Client: My target is the UPF0102 protein HY280_03645 from a Nitrospinota bacterium: MFEFLKKFKQKALVYGKSSEKTAEKYLRKKGYKIVETNYRCKKGEIDIIALHKKYLVFCEVKARRNQTYGSALEAVTPSKIRKIRLTAEDYLLKKNLKDADCRFDVLTIDETPDGTRMELITNAF

My starting antibody Fv is: VH: EVQLQQSGAELVRPGASVKLSCTASGFTITRFLIHWVKQRPEQGLEWIGRIIPFLNLTRYAPKFQDKATITADTSSNTAYLQLSSLTSEDTAVYYCTREDPSLGGGLDYWGQGTTLTVSS VL: DIQMTQTTSSLSASLGDRVTISCRASQDIDELLNWYQQKPDGTVKLLIYYANKLYSGVPSRFSGSGSGTDYSLTISNLEQEDIATYFCQQDTEFGSTFGGGTKLEIK

The predicted pose of the binder on its target:
């Protein structure tokens, strides 16, 4: 494998971790208590599971560079939404939750030439 | 007034089990996290674990994974710590304490502590 | 798990002094760091949460600072009632740990 490709892969990995840490810090400042990150099952994955007010929140994080307005929200496809919902149902079943009030949020992180822009959309789907 | 009232002192034999209680007043435990903390004589604070009562979701320090069981009964507003296979190493004061998830951290109210003595 | 180190186990100071208590984490804890005061009678109180936020009702002579792995608690204008042991604590989604404590005595 070329040294160029090896360096490129390591750079992308570090960037992904930075975006996740940025999302977690942002949500904590908004009063979220993070319960679990990167929950996976056969049906899909959820980036962040947190408590906010009376809700158990399943949060999708979308990090983009050099995006135009609106494109980050468009990146959450109907297929992805279905996978997130199915994965949340798996989590609720495995934790034996009966009457948890649930909410699905989207946090977008856009790094534009003008700086970093974050938008939290509560109850997004 | 927010309070956490803990059960009274316990004197038990090695090998036994004990269940300590922590009853909340002035708030409902379903809106909070409940933590348990151990303090041996003349020593520091040691985190045992916590529960999110409305999820029945627990997390333990690795040292206590096979020693402690944390439960909650939301109808009685009470959290419990069960300790099994007791040894002299379990002689300590045990605190229950509350976390408000909206604060971003911090254990803001503490029970008075329960003294457990394990003696042969 | 994440280890929390308070290298100074005891500290003596005079009334009116400014003291600083240090706490180091074995890895970056994203400022998820709290400070507690334990009085000799065993009573525990939250002083600082989220590294630098003063808990309600705590005197403003207490302050917290730090980021990454290095954190500190500062007590300015030391008073008699500040005789206590001070603990740092990290609390992340992976669990929690306390530092070993720093006992503060007044000369």
């Amino acid at each position: 494998m070329f040294e160029f490709l090896k360096k490129f892969k390591q750079k992308a990995l570090v960037y992904g971790k930075s975006s996740e840490k940025t999302a977690e810090k942002y949500l904590r400042k908004k009063g979220y208590k993070i319960v679990e990150t990167n929950y996976r099952c056969k049906k899909g994955e959820i980036d962040i599971i947190a408590l906010h007010k009376k809700y158990l929140v399943f949060c999708e994080v979308k990090a983009r560079r050099n995006q135009t307005y609106g494109s980050a929200l468009e990146a959450v496809t109907p297929s992805k939404i279905r996978k997130i919902r199915l994965t949340a149902e798996d989590y609720l079943l495995k934790k034996n939750l009966k009457d948890a009030d649930c909410r699905f949020d989207v946090l977008t992180i856009d790094e534009t030439p003008d700086g970093t822009r974050m938008e939290l959309i509560t109850n997004a789907f | 007034e927010v309070q956490l009232q803990q059960s009274g002192a316990e004197l038990v034999r090695p090998g036994a089990s004990v269940k300590l209680s922590c009853t909340a007043s002035g708030f409902t435990i379903t809106r909070f996290l409940i933590h348990w903390v151990k303090q041996r004589p003349e020593q520091g604070l040691e985190w045992i674990g916590r529960i999110i009562p409305f999820l029945n979701l627990t997390r333990y320090a690795p040292k206590f994974q096979d020693k402690a069981t944390i439960t909650a009964d939301t109808s009685s507003n009470t959290a419990y710590l069960q300790l099994s296979s007791l040894t002299s190493e379990d002689t300590a004061v045990y605190y229950c304490t509350r976390e408000d998830p909206s604060l971003g951290g911090g254990l803001d109210y503490w029970g008075q502590g329960t003294t457990l003595t394990v003696s042969s | 798990d994440i280890q929390m180190t308070q290298t100074t186990s005891s500290l003596s100071a005079s009334l009116g002094d400014r003291v600083t208590i240090s706490c180091r984490a074995s890895q970056d804890i994203d400022e998820l760091l709290n400070w507690y005061q334990q009085k000799p009678d065993g009573t525990v109180k939250l002083l600082i949460y989220y590294a630098n936020k003063l808990y309600s009702g705590v005197p403003s002579r207490f302050s917290g600072s730090g980021s990454g792995t290095d954190y500190s608690l500062t007590i300015s204008n030391l008073e008699q009632e500040d005789i206590a042991t001070y603990f740092c604590q990290q609390d992340t989604e992976f669990g929690s740990t306390f530092g070993g404590g720093t006992k503060l005595e007044i000369k």

How does it sit?

Consultant: All structures here are modelled, and every effect on binding reflects a computed interface score rather than an experiment. Numbering is sequential along each chain; antibody residues carry HC (heavy) or LC (light), and the rest are the target's.

CDR-H2 lies against hydrophobic V35, L51, L56 and L97, and reaches K95. HC E99 and LC D91 form salt bridges with K33, on a strand, while the light chain also meets a helix bearing K21, E24, K25 and R28.

Client: What about HC L33→F? That CDR-H1 leucine only grazes K33 and L51.

Consultant: The variant is far inferior by the score, with no reliable pose. The ring may not fit the available space.

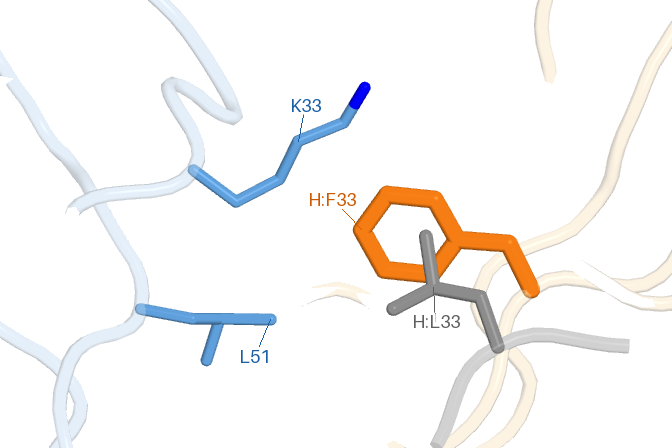
HC L33→F near target K33 and L51, with the old side chain gray, the new one orange and target residues blue. Dashes in these pictures mark polar contacts in a single prediction; some don't hold up in repeat predictions, and the text doesn't count them.

Client: And HC R59→D, in CDR-H2, where arginine brushes V35?

Consultant: By the score, it is inferior. Aspartate makes no lasting target contact, and HC R50 now lies near the like-charged K33, which may be unfavorable.

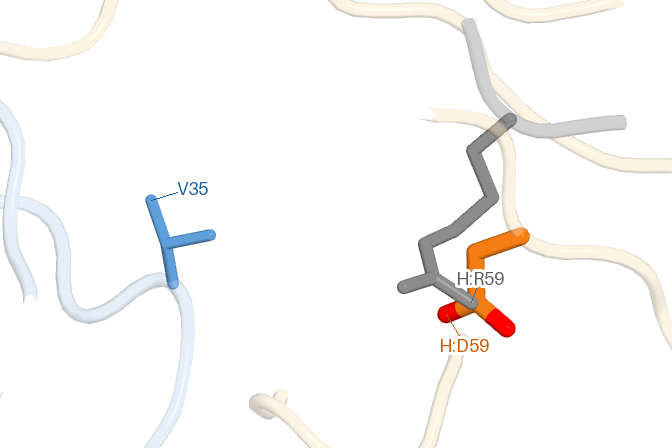
HC R59→D with target V35.

Client: Suppose the leucine beside K33 and L51 becomes an acid, HC L33→D?

Consultant: That scores as far inferior, without a dependable pose. Since both a ring and a small acid fare badly, leucine's size and hydrophobicity probably help shape the site.

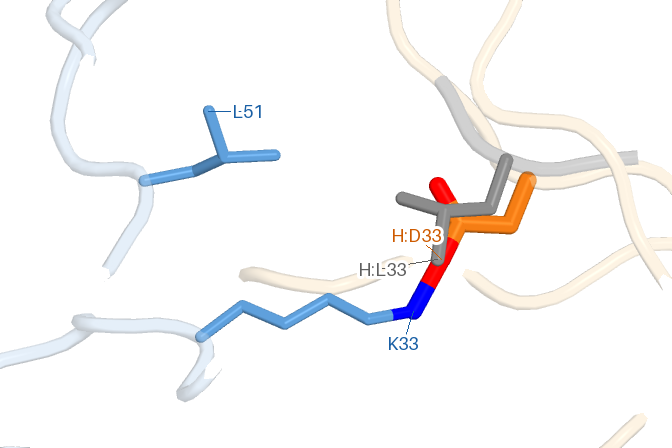
HC L33→D with target K33 and L51.

Client: HC E99, in CDR-H3, packs against K33 and pairs with its charge. What does HC E99→Y do?

Consultant: The score rates it far inferior, and no convincing pose emerges. Tyrosine could pack along a lysine but cannot supply the salt bridge.

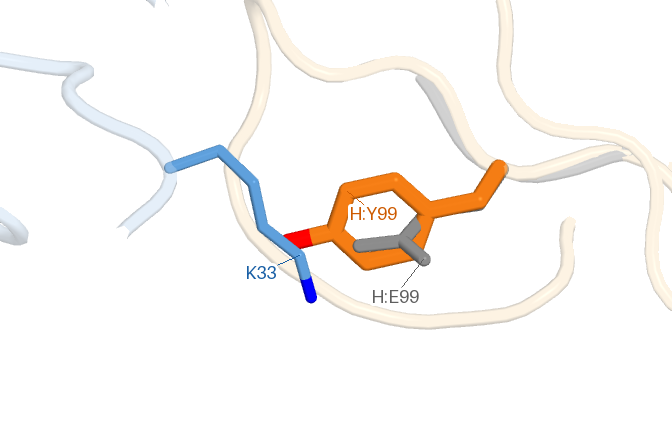
HC E99→Y, overlaid on the earlier design's pose, with target K33.

Client: How about HC E99→N, a polar replacement for that K33 partner?

Consultant: It too is far inferior by the score, with no settled pose. A shorter, neutral amide apparently cannot stand in for the carboxylate.

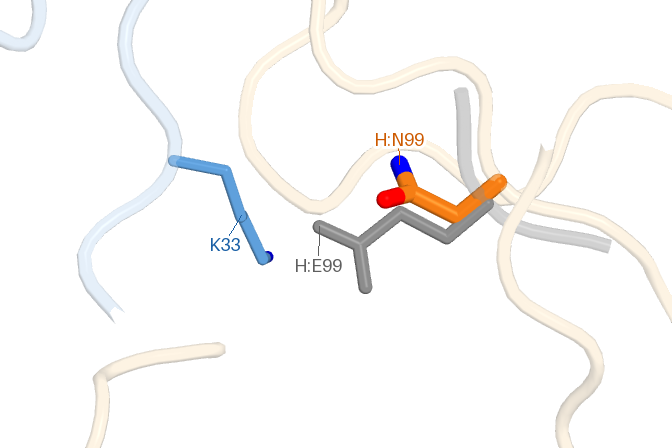
HC E99→N with target K33.

Client: And HC E99→P, at the same salt bridge?

Consultant: Again the score is far inferior and the pose uncertain. Proline also constrains the backbone, but all three swaps remove the negative charge, the likeliest common cause.

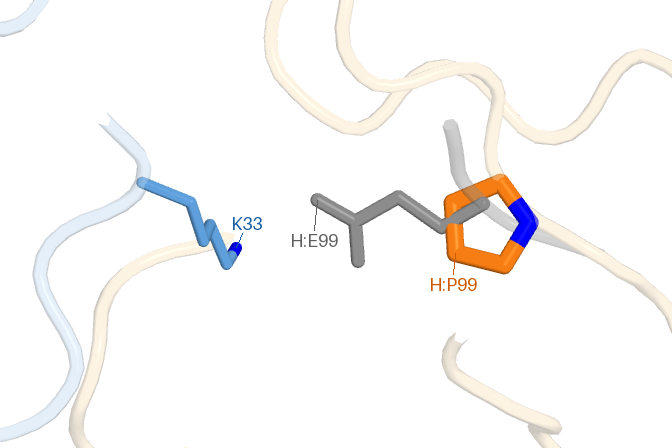
HC E99→P, overlaid on the earlier design's pose, with target K33.

Client: HC F54, in CDR-H2, rests on L51. What happens with HC F54→W?

Consultant: This variant is superior by the score and becomes the baseline. Tryptophan still rests on L51, and its broader ring may cover that hydrophobic surface better. The gain comes even though LC D30 loses its salt bridge with K21.

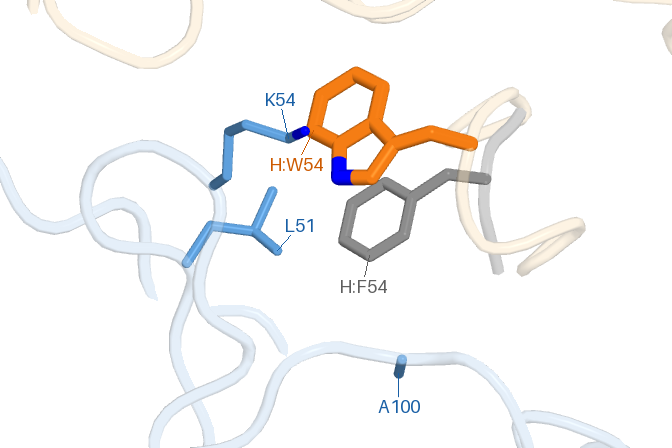
HC F54→W with target L51, K54 and A100.

Client: What of LC L32→Y, where the CDR-L1 leucine lies against R28?

Consultant: It scores as inferior to the baseline. Tyrosine keeps the packing and adds a hydrogen bond to R28, so the contacts alone do not explain the drop.

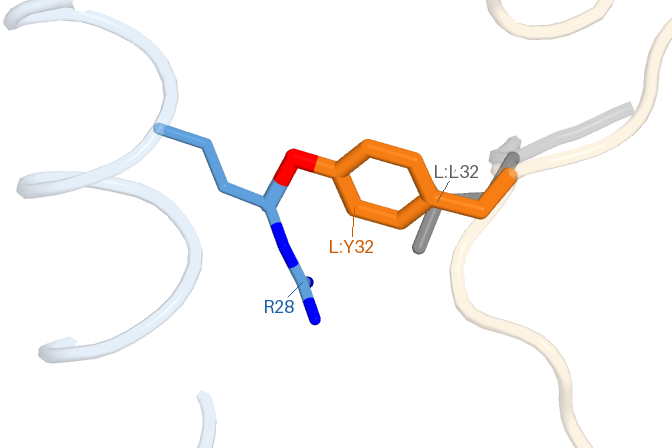
LC L32→Y with target R28.

Client: LC E93, in CDR-L3, forms a salt bridge with R28, sits near E24, and touches I34 and T37. How does LC E93→I fare?

Consultant: The score finds it superior, so it joins HC W54 in the baseline. Isoleucine packs along I34, V35 and T37. Removing repulsion from E24 and adding hydrophobic contact with the strand probably outweigh losing the salt bridge and LC D30's packing on K25.

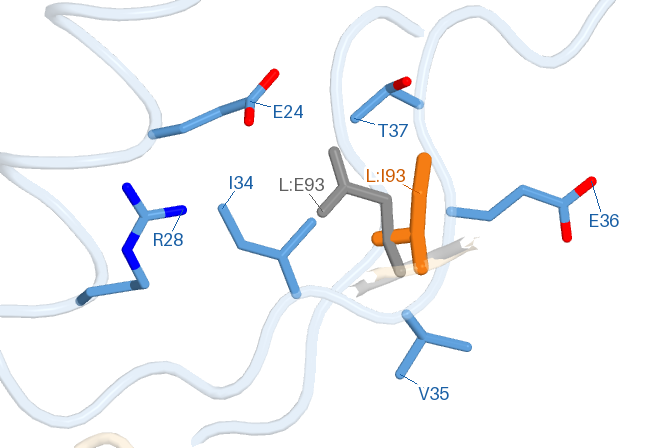
LC E93→I with target E24, R28, I34, V35, E36 and T37.

Client: And HC P101→L? That CDR-H3 proline leans on K33.

Consultant: The result is inferior by the score. Leucine touches both K33 and L51, but HC W54 loses L51. The swap may displace a more useful contact, or loosen a loop that proline stiffens.

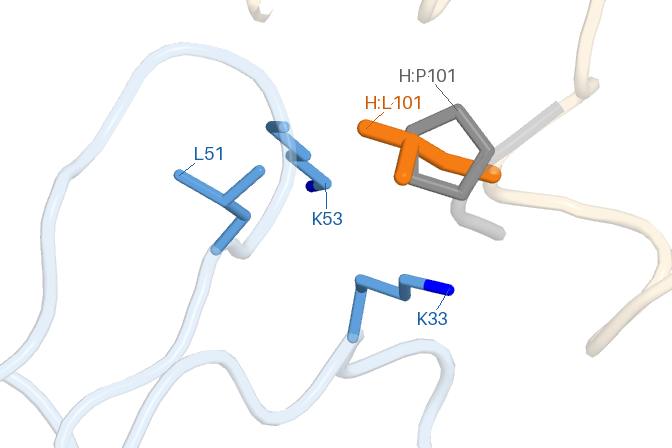
HC P101→L with target K33, L51 and K53.

Client: What if LC I93→V trims the side chain lying on I34, V35 and T37?

Consultant: The two are about level by the score, and the baseline keeps isoleucine. Valine holds I34 and V35 and touches E36 instead of T37. Either branched hydrophobic residue seems to suit this strand.

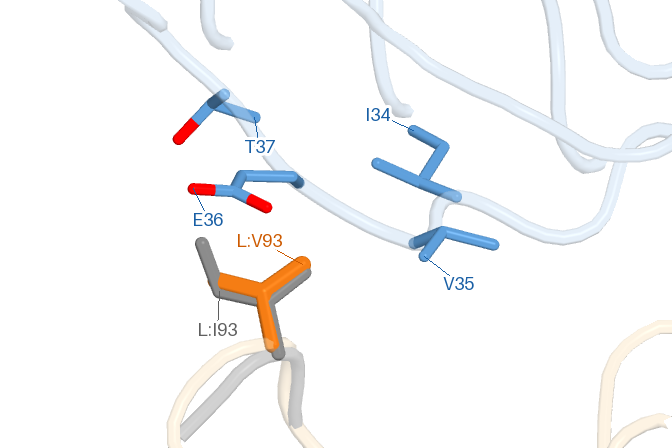
LC I93→V with target I34, V35, E36 and T37.

Client: In the baseline, HC L57 of CDR-H2 contacts K95 and L97. How about HC L57→I?

Consultant: By the score, that swap is inferior. Isoleucine keeps L97 but loses K95. Nearby, HC L55 trades A100 for L97, and HC I52 gains V35. Branching closer to the backbone may cost reach and shift the loop's packing.

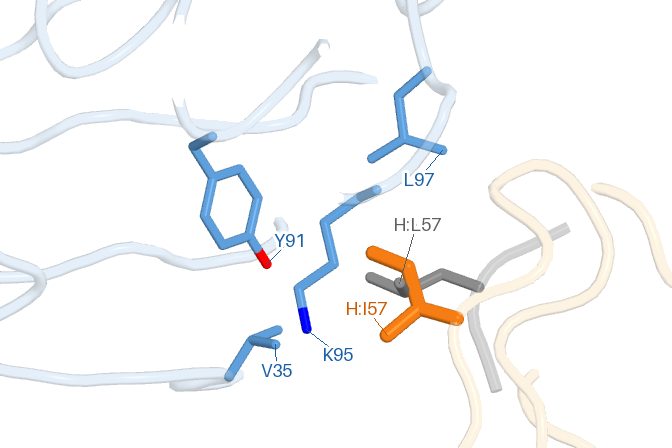
HC L57→I with target V35, Y91, K95 and L97.

Client: LC D30, in CDR-L1, now forms salt bridges with K25 and R28 but sits near E24. What does LC D30→Y give?

Consultant: A far inferior variant, by the score. Tyrosine packs on K21, but both salt bridges disappear, as do LC D28's bridge to K21 and HC L57's contact with L97. Against this largely positive helix face, the acid is probably worth its nearness to E24.

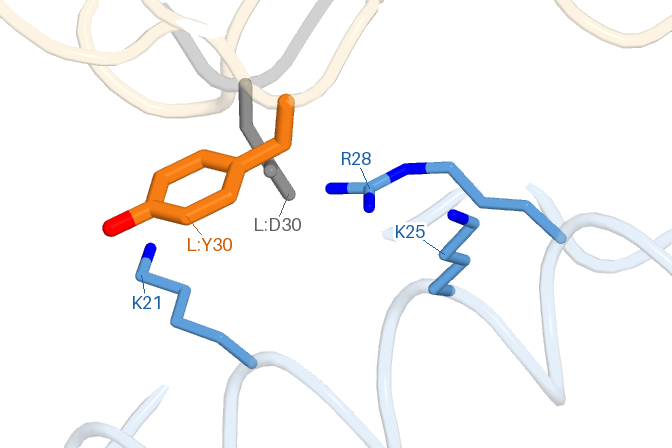
LC D30→Y with target K21, K25 and R28.

Client: How does HC L33→F behave on the current baseline, where leucine still just skims K33 and L51?

Consultant: It remains far inferior by the score. Here phenylalanine does pack on both, but HC W54 loses L51 and HC L57 loses L97. That suggests the ring pushes CDR-H2 off its hydrophobic patch.

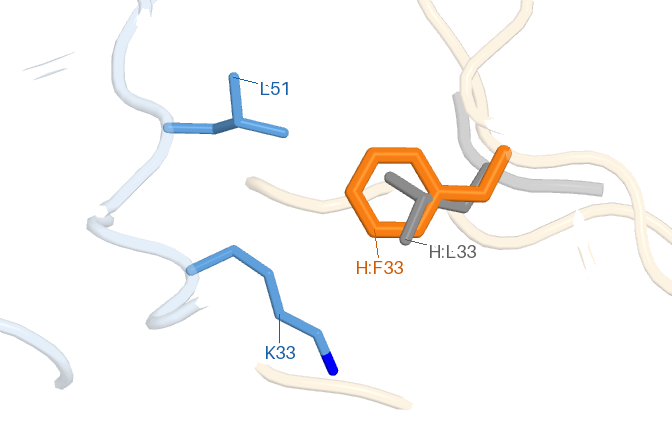
HC L33→F on the updated baseline, with target K33 and L51.

Client: And LC L32→H, for the leucine against R28?

Consultant: The score marks it inferior. Like tyrosine, histidine packs on R28 and hydrogen bonds to it. LC D30 moves clear of E24, but LC D91 loses its salt bridge with K33 and HC L57 loses L97. Polar rings may fit here less well than leucine, despite the added bond.

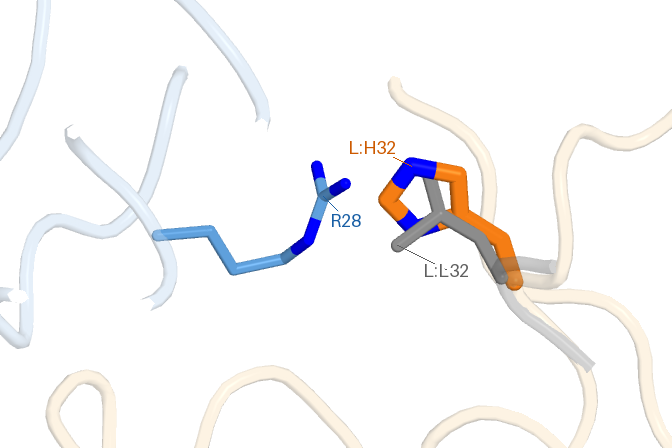
LC L32→H with target R28.

Client: Which design comes out best overall?

Consultant: The one carrying HC F54→W and LC E93→I. It is far superior to the start by the score, though its predicted interface is only moderately confident.

Its sequence is: VH: EVQLQQSGAELVRPGASVKLSCTASGFTITRFLIHWVKQRPEQGLEWIGRIIPWLNLTRYAPKFQDKATITADTSSNTAYLQLSSLTSEDTAVYYCTREDPSLGGGLDYWGQGTTLTVSS VL: DIQMTQTTSSLSASLGDRVTISCRASQDIDELLNWYQQKPDGTVKLLIYYANKLYSGVPSRFSGSGSGTDYSLTISNLEQEDIATYFCQQDTIFGSTFGGGTKLEIK

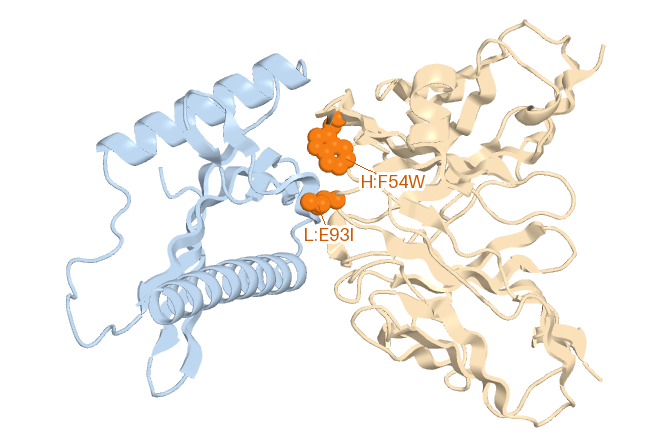
The whole final complex, with the target pale blue, the binder pale orange and side chains that differ from the start as orange spheres.

Client: So what does this target want from a binder?

Consultant: The predictions favor acids facing its basic residues: HC E99 and LC D91 at K33, and LC D28, D30 and E31 along K21, K25 and R28. Of these, swaps probe only HC E99 and LC D30, and both appear essential.

They also favor hydrophobic packing: tryptophan at HC 54 on L51, leucine at HC 57 on K95 and L97, and isoleucine or valine, rather than an acid, at LC 93 on I34 and V35. HC L33, HC R59, HC P101 and LC L32 are best kept, on this evidence.

Avoid neutralizing the two key acids, adding bulk near L51 that dislodges CDR-H2, or placing polar rings at LC 32. An extra contact does not ensure better predicted binding, especially when it costs an existing one.